# Tuning a nanobody against a Bacteroidales nucleotidyltransferase domain-containing protein

The starting design is a nanobody that lays all three CDR loops, plus a little framework, across helices and strands of its target, a nucleotidyltransferase domain-containing protein from Bacteroidales. The structures and binding effects here are all model predictions, so experiments might show something different.

Target sequence: MKYGLSDIELNKLREFYARYEDIEEVILYGSRAKGNHKPFSDVDISLVGANLTRSRLNQIAFAIDDLLLPYQFDLSIFHKLTNMELVDHIRRVGISIFCKDCSQPPA

Starting nanobody: QWQLVESGGGLVQAGGSLRLSCTASGFTFRILYMGWYRQTAGNEREWVAFIIGPDNINYADSVKGRFTISRDNAKNTVYLQMNSLKPEDTAVYYCAALVAGRLRISWGQGTPVTVSS

Folding the sequences together gives this model.
């Protein structure tokens, strides 16, 4: 179990993100990334993808609800964030939980 | 190997201008944002200006209207045009890039800027 989610739930979410060509990366932040969440804390997620739009975000939000997981998902598009305190929080504590092309970080 | 290379710092009188540049080279992975931080002696680095993704530009309140960040995508370079400089702008300016996947800031070496009265 990671971030307060079961391995089954994490795998279900990973398969979900993989369906969307325009999701390049998914960043978990907030209490679940910090490790101080309560059992039903929101799952705070920022989606990375240059082609992501508000309309696509709305589609993803409806589709993730259909997974019938017992959590509320708070979704945003990383490159559209205007709250710099939030961007700094994501930078400091964020965890990349899905990334298509992040296999080669600096050596 | 990849790196961030800064240039353009120096000594300038109050009211003057400087243009900083930072080139990202050798990257084989995505950069989530690029921009500038600065640090004065005895203080934490503070963000100044950065570009997130394609078009999201952000400035610290202390530099709005005086500093302009821009990007040349063909050269993987960001620029910071600093106008109407004040003595309180004196700092070491660092180019910074947030790298996808590991979510780590990559820092340049820093370029000193001194604004004399």
């Amino acid at each position: 179990m990671k971030y307060g989610l079961s391995d089954i739930e994490l795998n279900k979410l990973r398969e979900f993100y993989a369906r969307y060509e325009d999701i390049e990366e998914v960043i978990l932040y907030g209490s679940r990334a910090k490790g101080n969440h309560k059992p039903f804390s929101d799952v705070d997620i920022s989606l990375v993808g240059a082609n992501l739009t508000r309309s696509r975000l709305n589609q993803i939000a409806f589709a993730i609800d259909d997974l019938l997981l017992p959590y509320q998902f708070d979704l945003s598009i990383f490159h559209k964030l205007t709250n710099m305190e939030l961007v700094d929080h994501i930078r400091r504590v964020g965890i990349s939980i899905f990334c298509k092309d992040c296999s080669q970080p600096p050596a | 190997q990849w790196q961030l290379v800064e240039s353009g710092g120096g000594l300038v009188q109050a009211g003057g201008s400087l243009r900083l540049s930072c080139t990202a080279s050798g990257f084989t992975f995505r950069i989530l944002y690029m921009g500038w931080y600065r640090q004065t002696a005895g203080n934490e680095r503070e963000w100044v200006a950065f570009i997130i993704g394609p078009d999201n530009i952000n400035y610290a309140d202390s530099v709005k209207g005086r500093f302009t960040i821009s990007r040349d995508n063909a050269k993987n370079t960001v620029y910071l045009q600093m106008n109407s400089l004040k003595p309180e702008d004196t700092a070491v300016y660092y180019c910074a890039a947030l790298v996808a996947g590991r979510l780590r800031i990559s820092w340049g070496q820093g370029t000193p800027v001194t604004v004399s009265s």

Numbering is sequential along each chain, with no antibody scheme, and residues belong to the nanobody unless marked as the target's.

CDR2 and framework W47 gather around target M84, while N56 hydrogen-bonds to the target backbone nearby. CDR1 covers target F78 and pairs R30 with target E24 and E25. In CDR3, L103 settles against target I27 and G94 to S96, and I105 meets target R91. Each step edits the best design so far, called the parent.

## Step 1: Y33L, N58Q, G101K, R102G

Y33 rests on target F78 and V87, and N58 on target M84. The G101 backbone hydrogen-bonds to target E25, while R102 has no lasting partner. Predicted binding is improved, and this variant becomes the parent.

K101 keeps the backbone bond, lies along target C99, D101 and C102, and bonds to the backbone of that aspartate. G102 adds its own backbone bond to target E25, perhaps helped by glycine's flexibility, although R30 lets go of that glutamate. Q58 extends to target T82, and L33 only grazes target V87. A better seated CDR3 is a plausible explanation, but no single edit can take the credit.

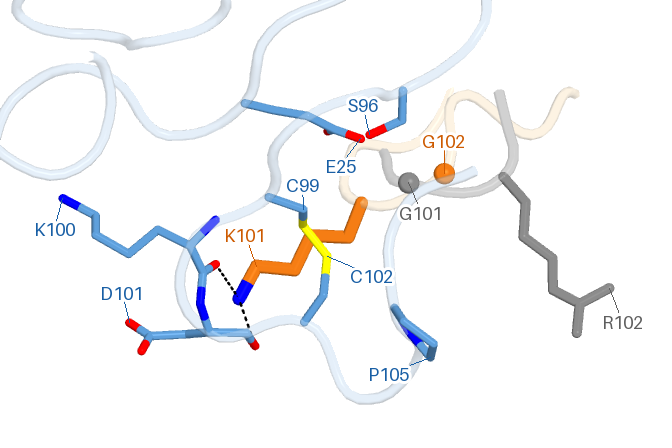
G101K and R102G near target E25 and C99 to C102, with old side chains in gray, new ones in orange and target residues in blue. The close-ups each come from a single predicted structure, whose polar contacts are dashed; a bond that most other predictions lack is treated as absent in the text.

## Step 2: R30Y

In CDR1, R30 forms a salt bridge with target E24 and touches target A50. The tyrosine variant comes out behind in the prediction.

Y30 still hydrogen-bonds to target E24, but a neutral hydroxyl is probably a poorer partner for that carboxylate than a positive charge.

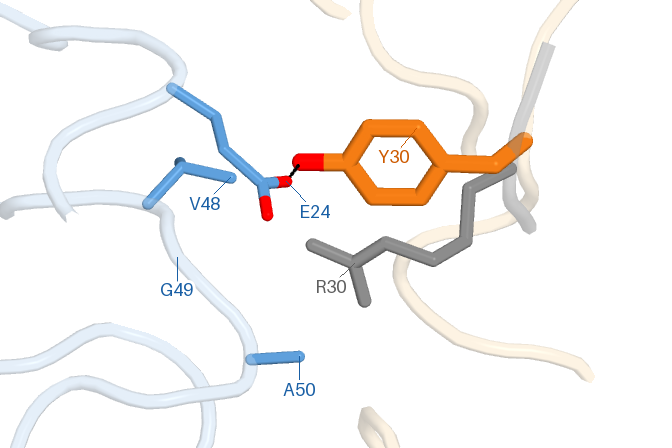
R30Y beside target E24, V48, G49 and A50.

## Step 3: R30G, F50V, G53K, K101E

R30 pairs with target E24, and K101 with target E25 and D101. In CDR2, F50 covers target M84 and G53 skims target H79. Predicted binding is sharply reduced.

The model cannot place this variant reliably. Removing two positive charges and adding a negative one near target acids looks unfavorable, though the CDR2 edits may also contribute.

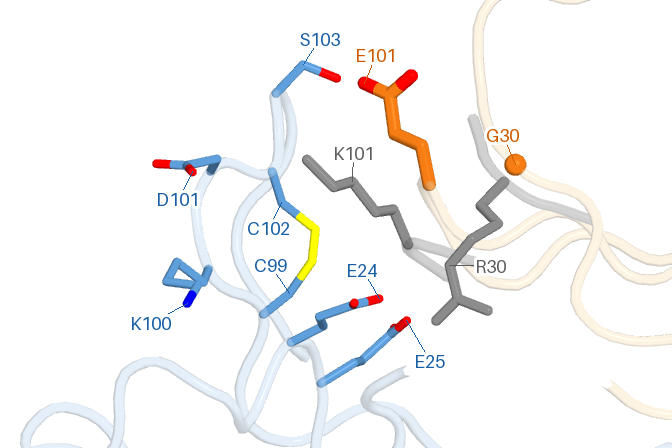
K101E and R30G overlaid on the parent's pose, with target E24, E25 and C99 to S103.

## Step 4: I105L

I105 in CDR3 leans against target R91. Swapping it for its isomer reduces predicted binding.

L105 still meets the arginine. Elsewhere, contacts shift, with L98 leaving target F78, but these changes offer no clear explanation.

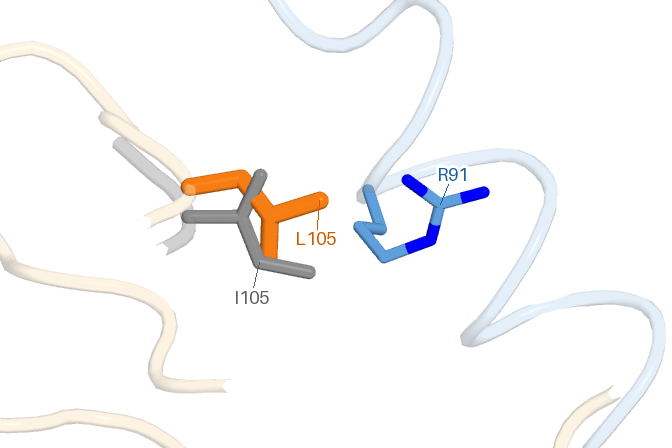
I105L next to target R91.

## Step 5: N56D

N56 ties CDR2 to the backbone of target H79 and L81 through hydrogen bonds. With aspartate, the design falls far behind in the prediction.

D56 loses those bonds and only brushes target H79. The side chains are nearly the same shape, but aspartate lacks the amide NH2, which suggests this position needs a donor for backbone carbonyls.

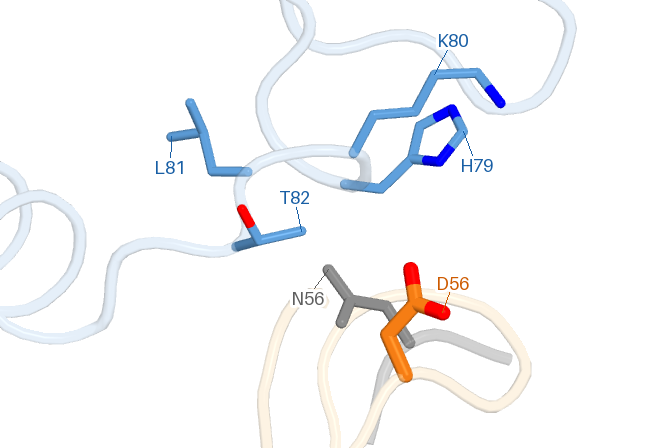
N56D alongside target H79 to T82.

## Step 6: N56S, A100R, K101L, L103I

N56 holds the target backbone, A100 grazes target E25, K101 bonds to target E25 and D101, and L103 nestles among target I27, I90 and G94. The combination greatly reduces predicted binding.

No dependable pose emerges. Serine may be too short to replace the asparagine, but its effect cannot be separated from the CDR3 edits.

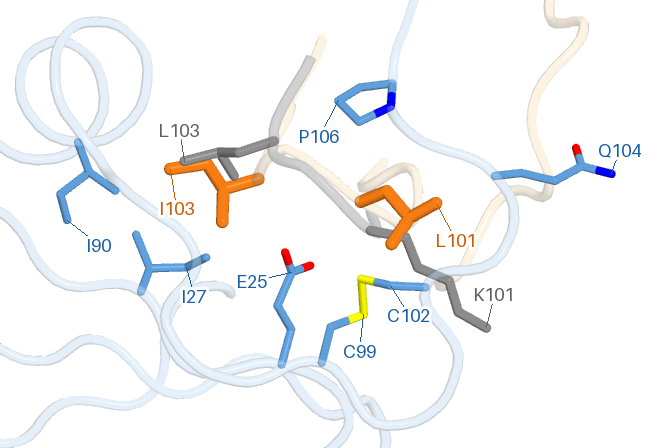
K101L and L103I with target E25, I27, I90, C99 and C102.

## Step 7: I52V

I52 in CDR2 fills the space between target F78, H79, M84 and V87. Valine comes out behind the parent in the prediction.

Of those partners, V52 keeps only target F78. The extra carbon of isoleucine apparently lets it span this largely hydrophobic patch.

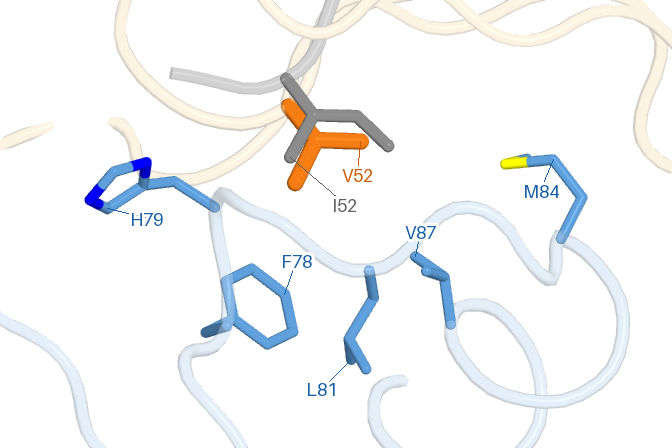
I52V among target F78, H79, L81, M84 and V87.

## Step 8: L98I, L103D

Both leucines are in CDR3, L98 against target F78 and L103 against target I27, I90 and G94. Predicted binding drops steeply.

The variant's placement is uncertain. Burying aspartate on a nonpolar surface would be costly, making L103D the likelier cause, though it is not tested alone.

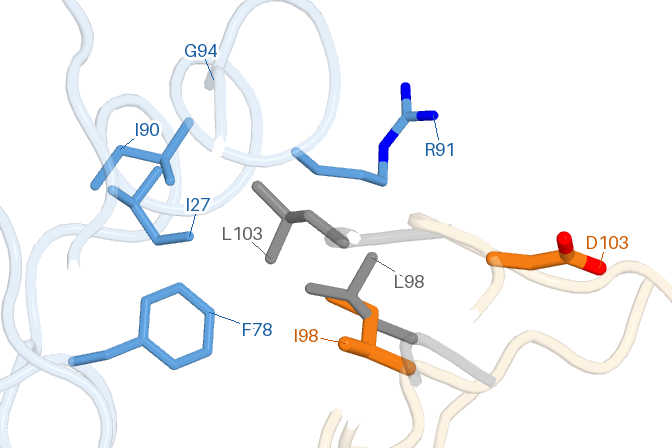
L103D and L98I superimposed on the parent's pose, near target I27, F78, I90, R91 and G94.

## Step 9: F29Y, R30Y, L32E, L98I

F29 has no persistent contact, R30 pairs with target E24, L32 covers target V48 and F78, and L98 shares that ring. The prediction puts this variant far behind.

Y30 touches target A50 but loses the salt bridge, and E32 loses target V48. I98 shifts to target R91, while Y29 just reaches target D101. The missing ion pair and a new charge on a hydrophobic patch may both hurt.

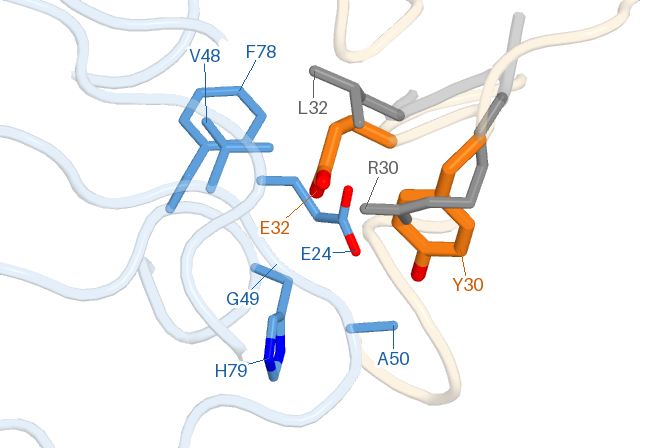
R30Y and L32E with target E24, V48, A50 and F78.

## Step 10: F29M, L32F, I52V, N56M

L32 and I52 both contact target F78, N56 bonds to the backbone just beyond it, and F29 has no regular partner. Here predicted binding is much reduced.

There is no trustworthy pose to inspect. I52V is already unfavorable alone, and methionine cannot supply the amide's hydrogen bonds, so several penalties probably add up.

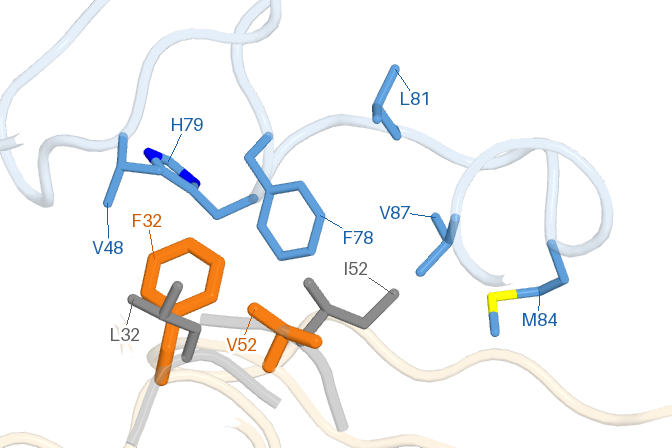
I52V and L32F laid over the parent's pose, with target V48, F78, H79, M84 and V87.

## Step 11: R30Y, L33F

Within CDR1, R30 bridges to target E24 and L33 makes faint contact with target V87. The aromatic pair lands far behind in the prediction.

The model finds no convincing arrangement. Since the drop exceeds that of R30Y alone, F33 may add a penalty, but bulk is a doubtful reason because the starting design accommodates tyrosine there.

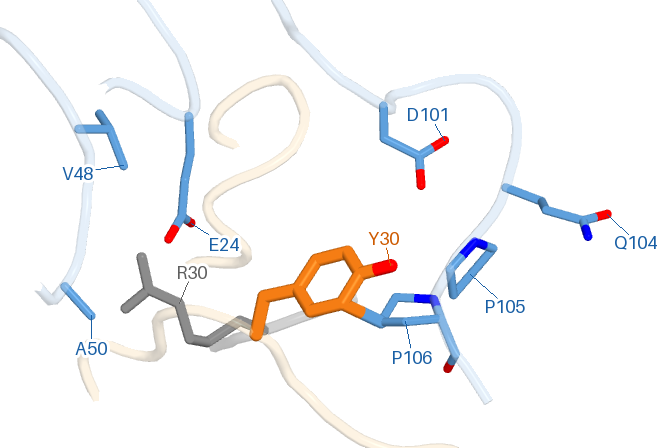
R30Y with target E24, V48, A50 and D101.

## Step 12: I105E

I105 offers target R91 only a hydrocarbon surface. Glutamate comes out ahead in the prediction and is carried into the new parent.

E105 still lies against the arginine and now forms a salt bridge with it. Adding a complementary charge while preserving contact probably explains the gain.

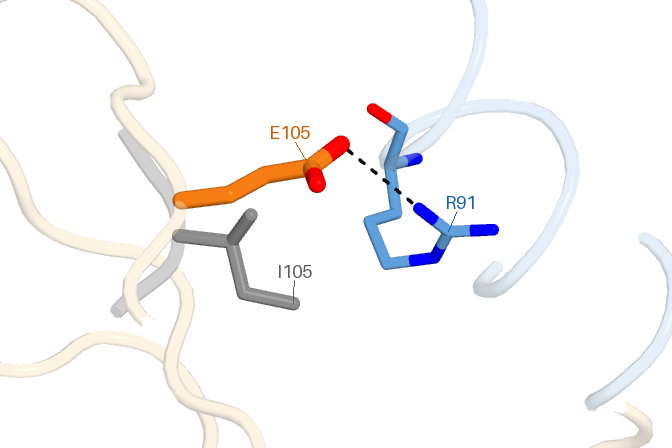
I105E beside target R91.

## Step 13: K101Y

K101 touches target C99 and C102, bonds to the backbone of target D101, and uses its own backbone to hold target E25. Predicted binding is reduced with tyrosine.

Y101 retains only the contact with target C102. The rigid ring may pull this part of CDR3 out of hydrogen-bonding position.

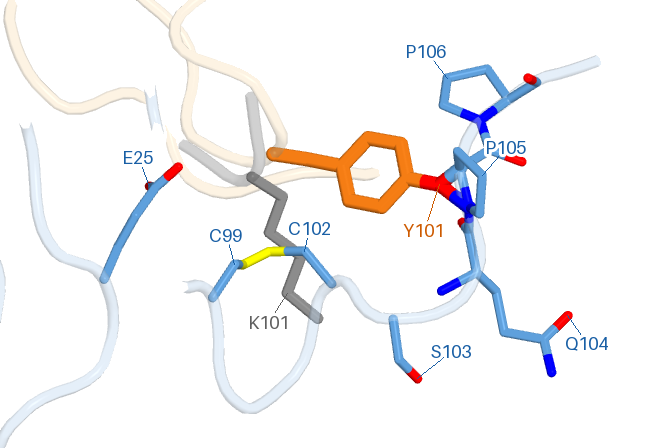
K101Y near target E25, C99 and C102 to P106.

## Step 14: N56Y

N56 still hydrogen-bonds to the backbone of target H79 and L81. This edit brings a large reduction in predicted binding.

Y56 lies against target H79 and K80 without those bonds, and Q58 loses target T82. As with aspartate, the missing amide is the likely problem, and added surface contact does not seem to replace it.

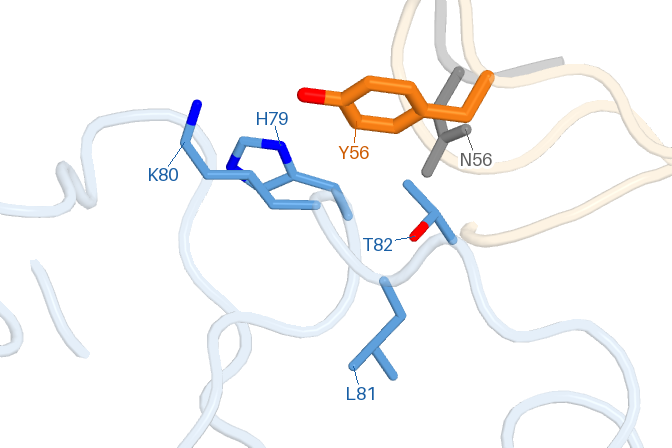
N56Y alongside target H79, K80, L81 and T82.

## Step 15: M34I, P54D

Neither M34 in CDR1 nor P54 in CDR2 consistently touches the target in the parent. Together the edits improve predicted binding, and both join the parent.

I34 and D54 make no lasting contact either, so the contacts do not explain the result. An indirect effect on loop shape is possible.

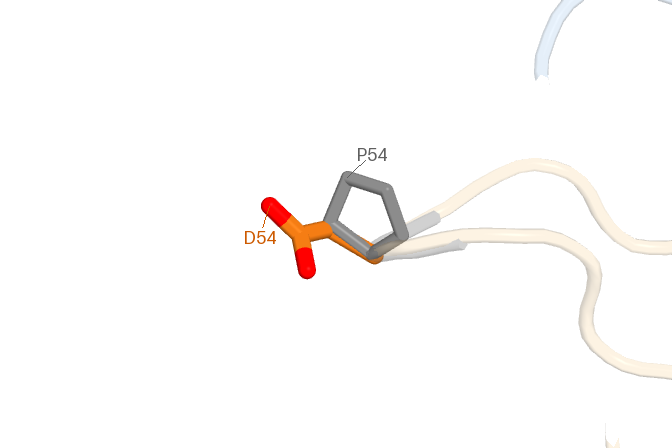
P54D, with no target residue close enough to be drawn.

## Step 16: K101N, E105Q

K101 engages target E25, C99, D101 and C102, while E105 forms the salt bridge to target R91. Predicted binding is essentially unchanged, and the parent stays.

N101 keeps the backbone bond to target E25 and the contact with target C102. Q105 hydrogen-bonds to both the side chain and backbone of target R91. Neutral polar groups may therefore suffice, although one edit could be offsetting the other.

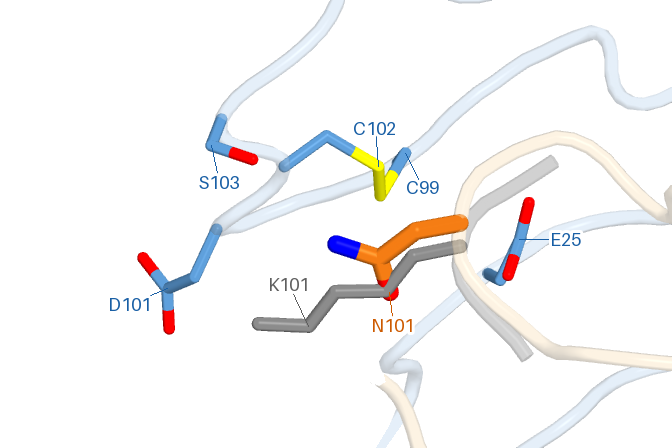
K101N with target E25, C99, D101, C102 and S103.

## The final design and what this target wants

The best design comes from step 15 and is far ahead of the start in predicted binding, with a confidently modelled interface. It carries Y33L, M34I, P54D, N58Q, G101K, R102G and I105E.

Final sequence: QWQLVESGGGLVQAGGSLRLSCTASGFTFRILLIGWYRQTAGNEREWVAFIIGDDNIQYADSVKGRFTISRDNAKNTVYLQMNSLKPEDTAVYYCAALVAKGLRESWGQGTPVTVSS

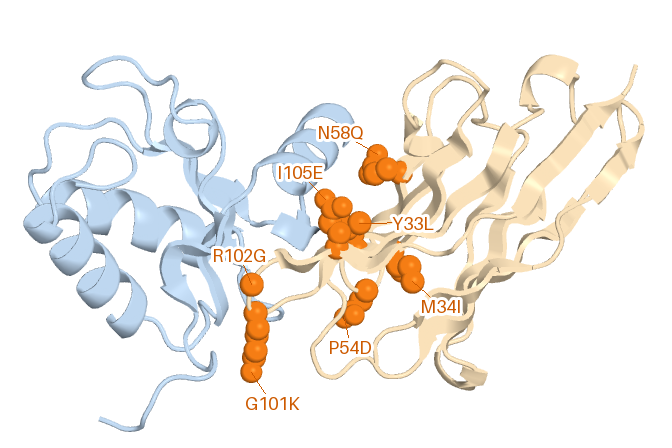
The final complex, with the target in pale blue, the nanobody in pale orange and side chains that differ from the start as orange spheres.

The predictions favor hydrophobic cover for target F78, M84 and V87, supplied by L32, L33, W47, F50 and I52, with isoleucine preferred to valine at 52. L103 covers a second patch around target I27.

Around these patches, they favor well-matched polar partners. The clearest is the N56 amide facing the target backbone, joined by a positive R30 for target E24. Target R91, also contacted by Y37 and L98, is best served by glutamate or possibly glutamine at 105. Lysine or possibly asparagine at 101, next to G102, keeps the CDR3 backbone bonded to target E25.

The predictions argue against replacing N56, shortening I52, or putting tyrosine at 30 or 101 or leucine at 105. Acids at 32, 101 and 103 also look best avoided, though that evidence comes only from combined edits.